# Design review: a minibinder for a TfoX/Sxy family protein

A lone tryptophan among several methionines marks the binding site on this target, a TfoX/Sxy family protein from Actinomycetes. Together with a loop phenylalanine, these strand residues form a nonpolar patch, bordered by basic side chains and an arginine-rich C-terminal tail.

Target sequence: MGDDTADRIRAMLPVPWREKAMFGGLSFMVDDKMLLNVRRGGDLLVRVDPERSEKLVAEHGVAVAEMGAGRSMGPSWLTVPAEQFAGDEQLRVWLDEALAFNRQAVAHPRRRR

The binder has 63 residues and three helices, and starts as: DDEEEQLIDAFFRTIRRVRRDGLPHNEDTLEDLFEREVDDDVDIDDDTTSIYVDLLIYYLNNL

Backbone model:
């Protein structure tokens, strides 16, 4: 299930990336920052501009991701269920949102290649 | 999985320590504290640590 989603993302990403097992799923890293994670269950964990979070939640019926028992990860972290990226045009929307935030996010100064 | 649960536990122990002791919210302090809270038998990498440090900074400053 998650492998098909990962293949779709690999085919659609317009920038260099690397992949890393993380959070029990597969993270796509761009510019040494997490772009998104393909969860084991098939959902995406997507990093977005926190200023766009409420609009994206309202428009798409998605939710801010939780850490552990109901603890919010903050507005930059959305859980996107599989039905919200079933079509490639829908998946492109989420990739574009993630890429837009990724371009403006500050990488940690301690990262190594 | 068990390692993710251990990392989430370390995350919240770090938050409790910072709040209890009035420690700085800077990246280096939080990274050091988080790494000390992670169990010795968990092998955590720099990418994962970076993400948890980002989350710590957000949480401590906003929640």
């Amino acid at each position: 299930m998650g492998d098909d989603t990962a293949d779709r993302i690999r085919a659609m990403l317009p920038v260099p990336w690397r992949e890393k097992a993380m959070f029990g799923g597969l993270s796509f890293m761009v510019d040494d920052k997490m772009l998104l994670n393909v969860r084991r269950g098939g959902d995406l964990l997507v990093r977005v501009d926190p200023e766009r979070s409420e609009k994206l939640v309202a428009e798409h019926g998605v939710a801010v991701a939780e850490m552990g028992a109901g603890r919010s990860m903050g507005p930059s972290w959305l859980t996107v269920p599989a039905e919200q990226f079933a079509g490639d045009e829908q998946l492109r929307v989420w990739l574009d949102e993630a890429l837009a935030f990724n371009r403006q996010a500050v990488a940690h100064p301690r990262r190594r290649r | 999985d068990d390692e993710e649960e251990q990392l989430i536990d370390a995350f919240f122990r770090t938050i409790r320590r910072v709040r209890r002791d009035g420690l700085p919210h800077n990246e280096d302090t939080l990274e050091d504290l988080f790494e000390r809270e992670v169990d010795d038998d968990v092998d955590i990498d720099d990418d994962t640590t970076s993400i948890y440090v980002d989350l710590l900074i957000y949480y401590l400053n906003n929640l």

All structures and binding outcomes here are computed predictions, not measurements. Each candidate changes the baseline, meaning the best binder design so far.

## 1. Tyr52Asn

Binder Tyr52, in helix 3, rests against target Phe23. In comparison to the baseline, the binder carrying Tyr52Asn shows a loss of predicted affinity. The model cannot place it with confidence, perhaps because a small polar amide is a poor substitute for ring-to-ring packing. Tyr52 stays.

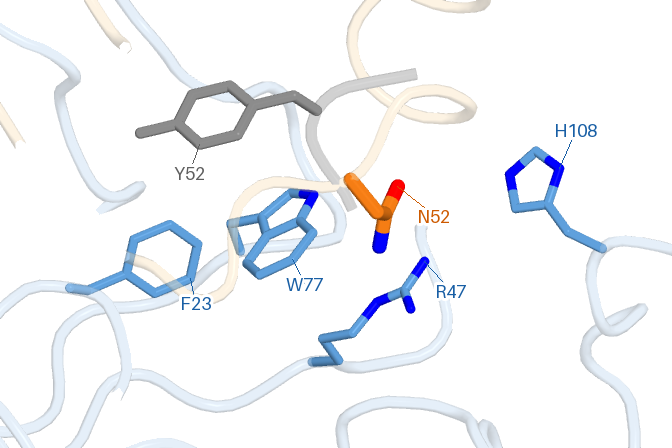
Tyr52Asn is laid onto the baseline pose near target Phe23, Arg47, Trp77 and His108, with the old side chain gray, the new one orange and target residues blue. Dashes in these pictures mark polar contacts in a single prediction; the text goes by what most predictions agree on, which may be fewer bonds.

## 2. Asp1Asn

Asp1, at the binder's N-terminus, only grazes target Gly24. Where Asp1Asn is made, modelled affinity is preserved. Asparagine grazes the same glycine, which suggests the charge matters little here. The baseline stands.

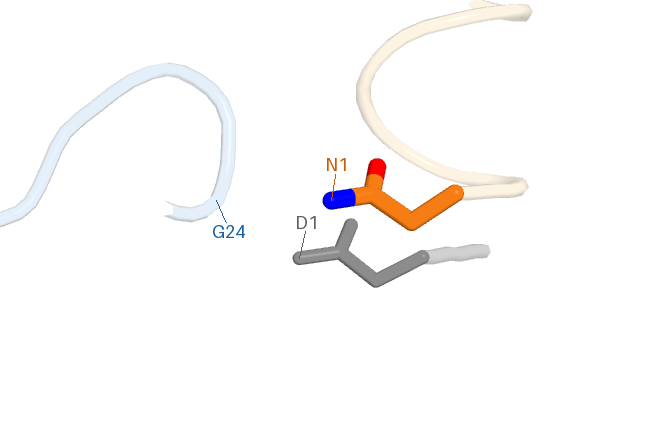
Asp1Asn is shown beside target Gly24.

## 3. Val53Ile

Binder Val53, a helix 3 residue without lasting target contact, becomes isoleucine. The predicted outcome for binding is no change. Isoleucine also stays clear of the target, so its extra carbon probably has nothing to pack against. Valine is retained.

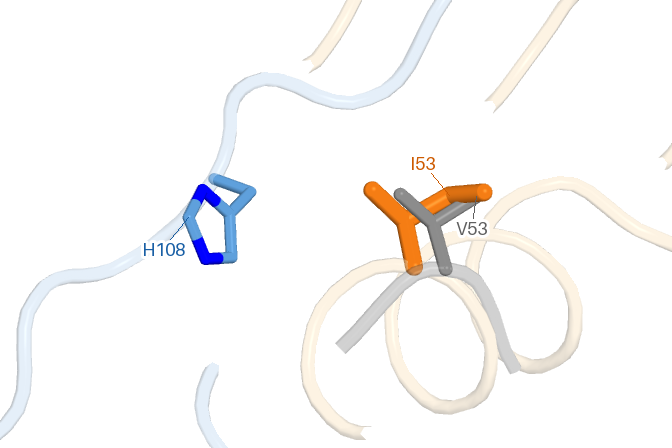
Val53Ile is shown with target His108.

## 4. Ile57Asn

Ile57, a turn further along the binder's helix 3, also has no regular partner on the target. Under the Ile57Asn variant, the interaction is expected to be unaffected. Asparagine finds no partner either, which may be why a polar group is tolerated. The change is not adopted.

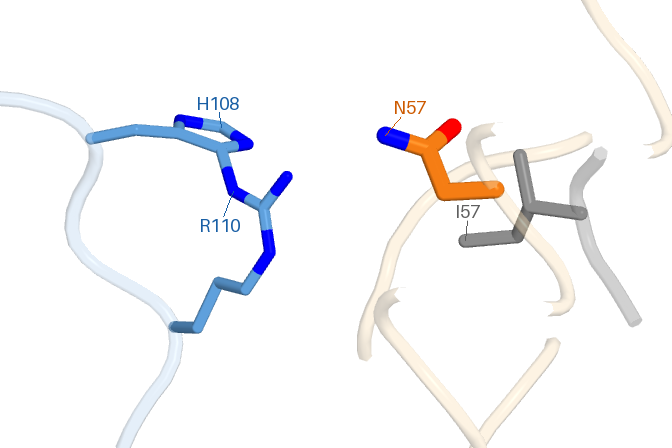
Ile57Asn appears with target His108 and Arg110.

## 5. Glu4Leu/Phe12Tyr/Val53Asn

In binder helix 1, Glu4 lies against target Phe23, and Phe12 against target Met67 and Arg71; binder Val53 has no stable contact. Per the model, binding after the three changes moves downward. No reliable pose emerges, and the loss cannot be assigned to any one change. All are dropped.

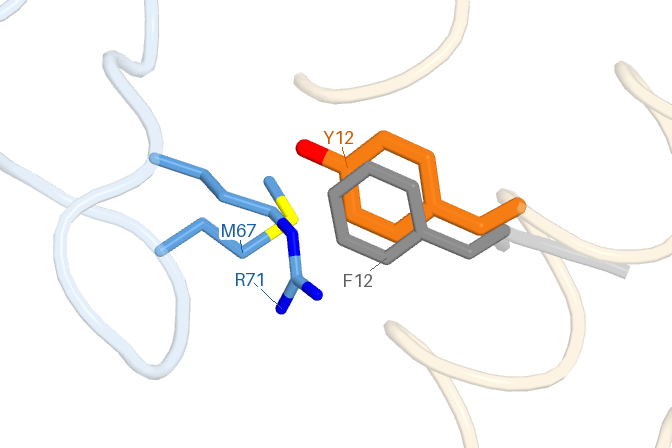
Phe12Tyr is laid onto the baseline pose beside target Met67 and Arg71.

## 6. Thr48Ile

Thr48, early in binder helix 3, just brushes target Met22. Thr48Ile is predicted to make the design bind better. Isoleucine lightly touches target Lys20 and Met22. Elsewhere, binder Asp47 gains a salt bridge to target Arg110, while binder Glu4 and Asp45 lose their packing against target Phe23 and Lys20, respectively.

A nonpolar side chain may suit the edge of the methionine patch better than a hydroxyl does, though such light contacts do not fully explain the gain. Thr48Ile enters the baseline.

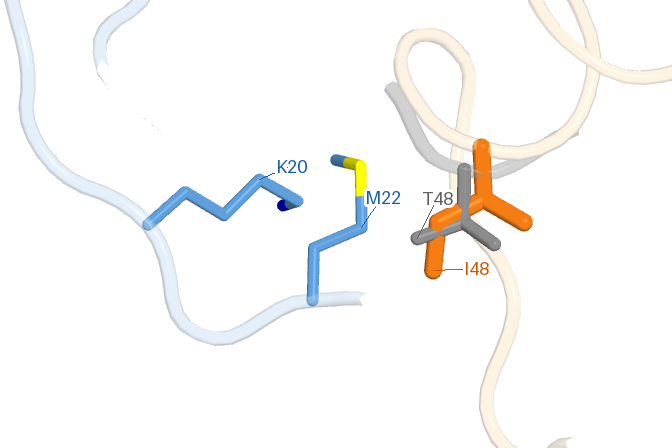
Thr48Ile is shown with target Lys20 and Met22.

## 7. Ser50Asp

Binder Ser50, in helix 3, leans on His108 in the target's tail. Compared with the baseline, the binder carrying Ser50Asp shows a gain in predicted affinity. Aspartate keeps the histidine contact and adds a salt bridge to target Arg110. The likely benefit is a complementary charge for the basic tail at little cost in size. Ser50Asp is carried forward.

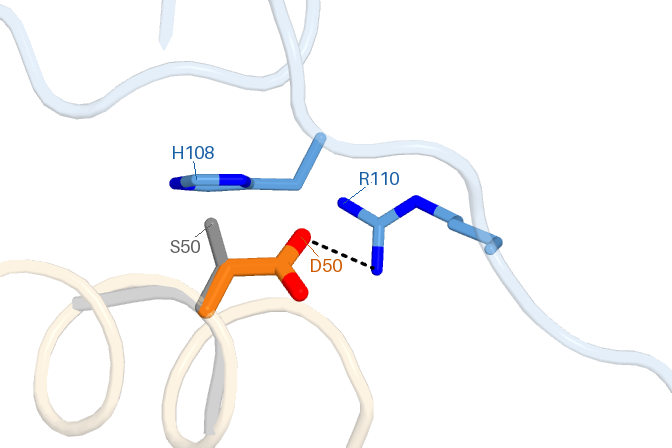
Ser50Asp appears beside target His108 and Arg110.

## 8. Tyr52Ile

Binder Tyr52 still rests on target Phe23. Where Tyr52Ile is made, computed affinity slips. Isoleucine holds no lasting contact with the target, and binder Ile8 loses its packing against target Gly68. With both asparagine and isoleucine faring worse, the position seems to need the reach and flat face of a ring, beyond simple hydrophobicity. Tyrosine remains.

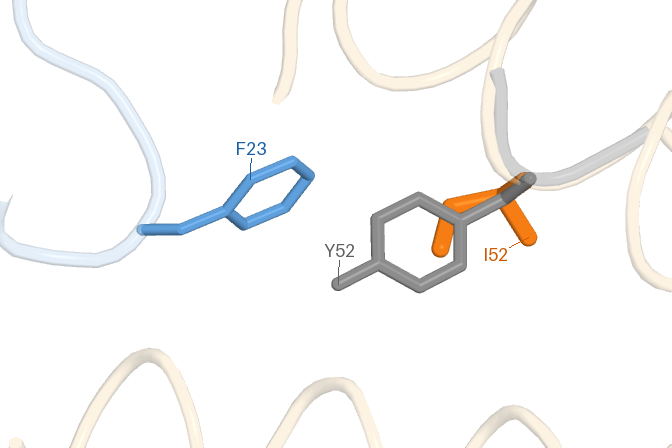
Tyr52Ile is shown with target Phe23.

## 9. Asp54Asn

Asp54, in binder helix 3, forms a salt bridge with target Arg47, and also packs against and hydrogen bonds to target His108. It is changed to asparagine, and the predicted outcome is a decline in binding.

The amide only skims target Arg47 and Val106. Binder Glu4 loses a salt bridge to target Arg39, and binder Ile8 parts from target Gly68. Since aspartate and asparagine are nearly the same shape, the missing charge is the probable cause. Asp54 is kept.

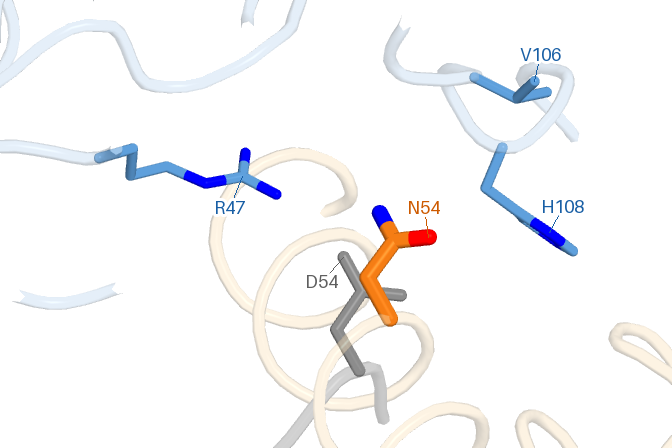
Asp54Asn is drawn with target Arg47, Val106 and His108.

## 10. Glu4Leu/Glu27Gln/Asp54Asn

In this baseline, binder Glu4 touches target Phe23 and pairs with target Arg39. Binder Glu27, in a loop, and Asp54 each hydrogen bond to target His108, with Asp54 also bridging to target Arg47. Under this variant, the interaction is predicted to be strongly disfavoured.

The model finds no dependable pose. Asp54Asn is already harmful alone, and removing further acids that face a basic surface may deepen the loss, but the other two changes cannot be separated. None is kept.

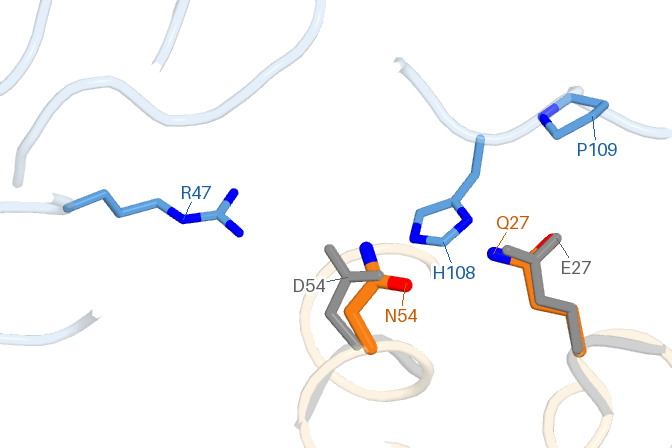
Glu27Gln and Asp54Asn are laid onto the baseline pose near target Arg47, His108 and Pro109.

## 11. Asp50Leu

Binder Asp50 contacts target His108 and pairs with target Arg110. Per the model, binding after Asp50Leu moves downward. Leucine still meets the histidine but cannot form the salt bridge, and binder Glu4 loses its bridge to target Arg39. Serine, leucine and aspartate all reach the histidine, so charge is probably what sets aspartate apart. It stays in the baseline.

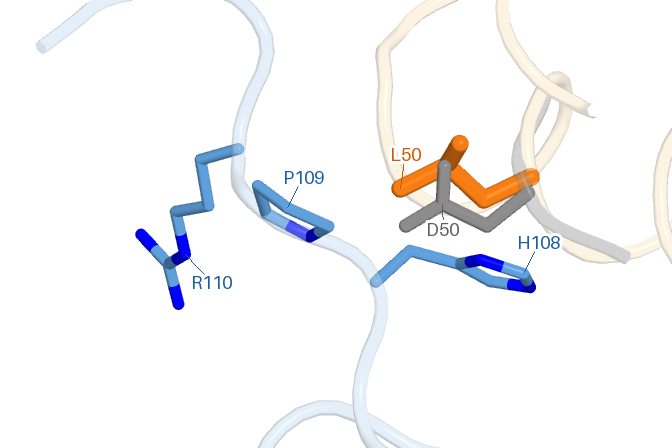
Asp50Leu appears with target His108, Pro109 and Arg110.

## 12. Glu31Asp

Glu31, in binder helix 2, scarcely reaches target Arg111. Glu31Asp is predicted to make the design bind no differently. Yet aspartate packs against that arginine and forms a salt bridge with it. Binder Thr49 and Asp50 also engage it, and Asp50 adds a backbone hydrogen bond with target His108, while binder Ile8 leaves target Gly68.

The added contacts do not account for the flat result; pairings with an exposed, possibly mobile tail may be worth little. Glutamate is retained.

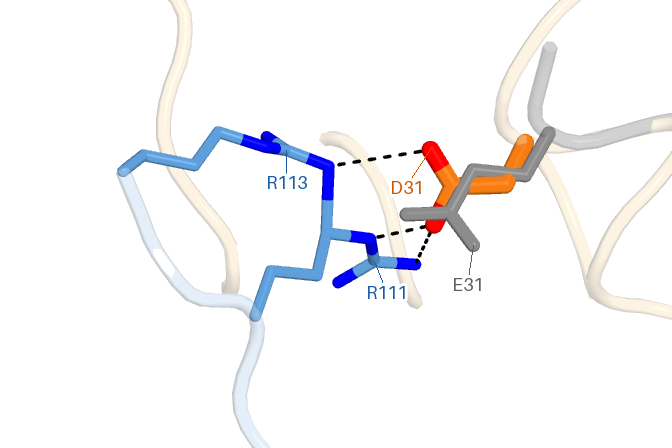
Glu31Asp is shown with target Arg111 and Arg113.

## 13. Leu55Tyr

Leu55, in binder helix 3, nestles against target Met67, Met73 and Trp77. In comparison to the baseline, the binder carrying Leu55Tyr shows a loss of modelled affinity.

Tyrosine keeps the methionine contacts and hydrogen bonds to the backbone of target Ser72 and Met73, but no longer meets the tryptophan. Binder Asp47 and Asp50 gain salt bridges to target Arg111, and binder Ile8 loses target Gly68. The new polar contacts apparently cannot repay a poorer fit in the nonpolar patch. Leucine stays.

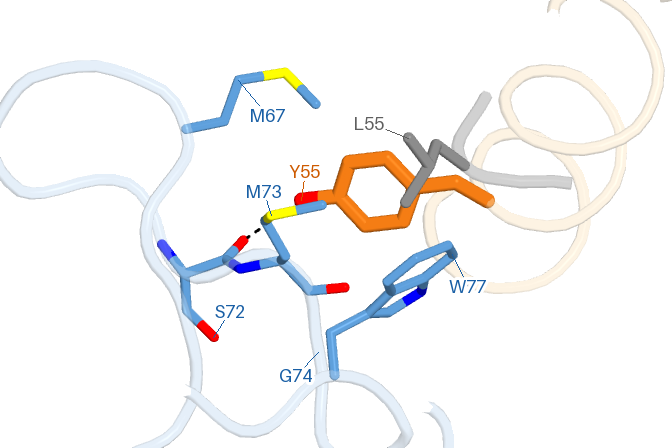
Leu55Tyr is drawn among target Met67, Ser72, Met73, Gly74 and Trp77.

## 14. Leu55Val

The same binder leucine, against target Met67, Met73 and Trp77, is now shortened. Where Leu55Val is made, predicted affinity slips.

Valine reaches the same partners, and binder Tyr52 picks up target Met67. However, binder Phe12 loses that methionine, and binder Asp54 loses its hydrogen bond to target His108. A shorter, beta-branched residue probably fills the space less well and shifts its neighbours. The baseline keeps leucine, whose size appears to fit better than either alternative.

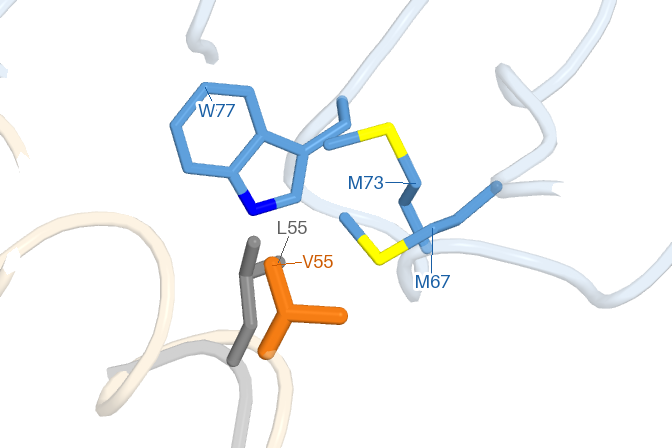
Leu55Val is shown with target Met67, Met73 and Trp77.

## 15. Glu4Ala

Binder Glu4, which lies against target Phe23 and pairs with target Arg39, is trimmed to alanine. The computed outcome for binding is no change. Alanine makes no lasting contact, and binder Ile8 separates from target Gly68. These interactions therefore look dispensable, so their loss probably does not explain the earlier declines. The baseline is unchanged.

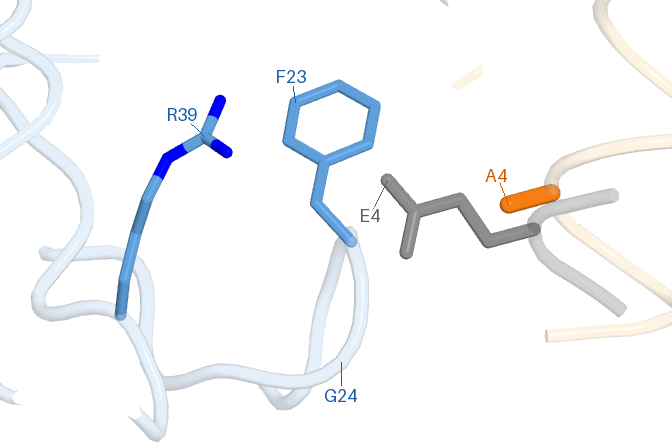
Glu4Ala appears with target Phe23, Gly24 and Arg39.

## 16. Asp21Gly/Glu27Asp/Ile51Val

Binder Asp21, in helix 1, has no regular target partner, while binder Glu27 touches and hydrogen bonds to target His108. Ile51, in binder helix 3, sits among target Met22, Phe23, Met34 and Trp77. Under this variant, the interaction is predicted to be favoured.

Val51 keeps the same nonpolar partners, and neither Gly21 nor Asp27 holds a target contact. Binder Val53 now meets target His108, while binder Asp47 loses its salt bridge to target Lys20. The smaller valine might let helix 3 settle differently, but no single change can be credited. All three enter the baseline.

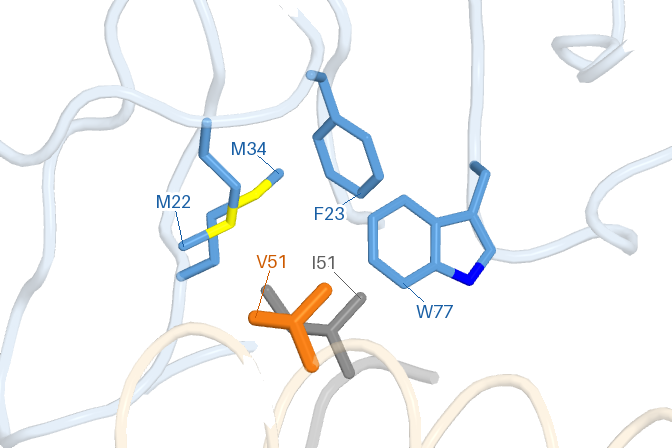
Ile51Val is drawn among target Met22, Phe23, Met34 and Trp77.

## 17. Asp54Ala

Binder Asp54 retains its salt bridge to target Arg47 in the new baseline. Per the model, binding after Asp54Ala moves sharply downward, and the binder can no longer be placed reliably. Alanine removes both the charge and the side chain's capacity for hydrogen bonds. Together with Asp54Asn, this suggests that the carboxylate anchors the interface. Aspartate stays.

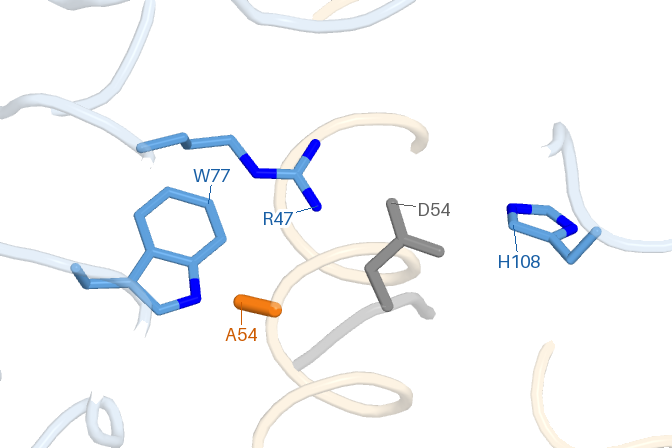
Asp54Ala is laid onto the baseline pose near target Arg47, Trp77 and His108.

## 18. Thr29Trp

Thr29, in the binder loop before helix 2, lies against target Arg111. Thr29Trp is predicted to make the design bind much worse. The bulky indole may crowd the target's tail or distort the binder's own loop, but the model gives no trustworthy pose to tell these apart. Threonine is retained.

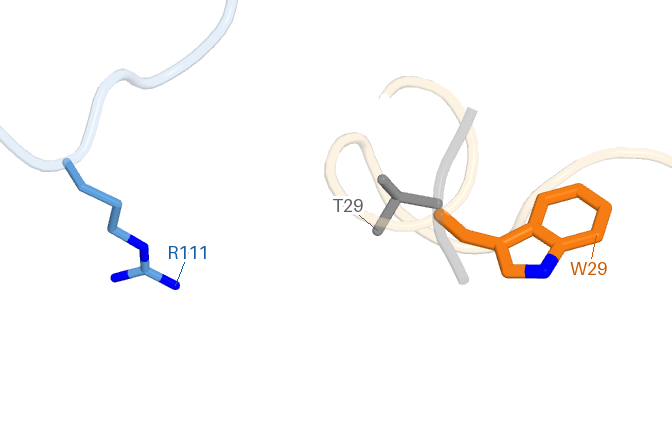
Thr29Trp is laid onto the baseline pose beside target Arg111.

## 19. Tyr59His

Tyr59, late in binder helix 3, hydrogen bonds to the backbone of target Ser72. Compared with the baseline, the binder carrying Tyr59His shows a gain in predicted affinity.

Histidine keeps that bond. Binder Asp46 gains packing against target Arg111 and a hydrogen bond to its backbone, while binder Phe12 loses target Met67. The smaller ring may make the same bond with less crowding, though the contacts leave the cause uncertain. Tyr59His is carried forward.

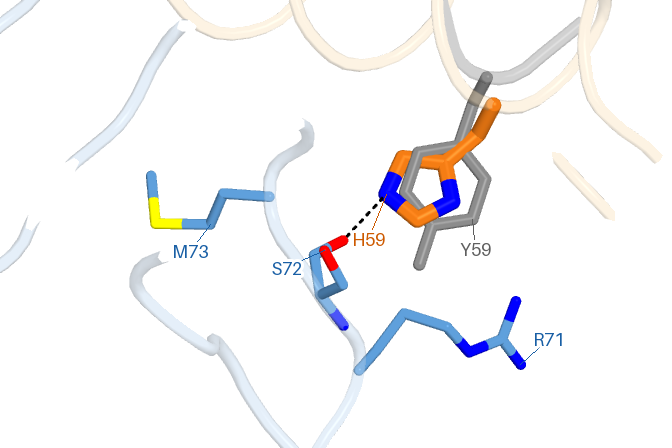
Tyr59His is shown with target Arg71, Ser72 and Met73.

## The resulting design

The best design overall carries Asp21Gly/Glu27Asp/Thr48Ile/Ser50Asp/Ile51Val/Tyr59His. It is predicted to bind far better than the starting design, with moderate confidence in the modelled interface.

Final sequence: DDEEEQLIDAFFRTIRRVRRGGLPHNDDTLEDLFEREVDDDVDIDDDITDVYVDLLIYHLNNL

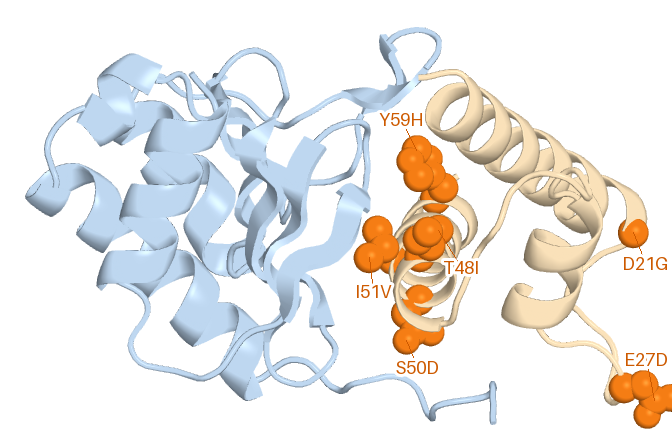
The final complex has the target in pale blue and the binder in pale orange, with side chains that differ from the start as orange spheres.

## What this target wants

The predictions favour a binder whose helix 3 lays well-fitted nonpolar side chains on the patch around target Trp77. That means valine or isoleucine at binder position 51, leucine at 55, and an aromatic ring at 52 for target Phe23. Isoleucine is preferred to threonine at binder position 48, and histidine to tyrosine at 59, facing the backbone of target Ser72. Binder Phe11, Phe12 and Tyr58 extend the packing, though none is varied alone.

Beside this patch, the predictions favour aspartate at binder position 54 for target Arg47, and at 50 for target Arg110. Other salt bridges can matter less: removing one at binder position 4 or adding one at 31 leaves modelled binding about the same. Binder positions 1, 53 and 57 also tolerate the single changes tried.

The model disfavours removing the charge at binder position 50 or 54, losing the ring at 52, making 55 larger or smaller, and placing a residue as bulky as tryptophan at 29.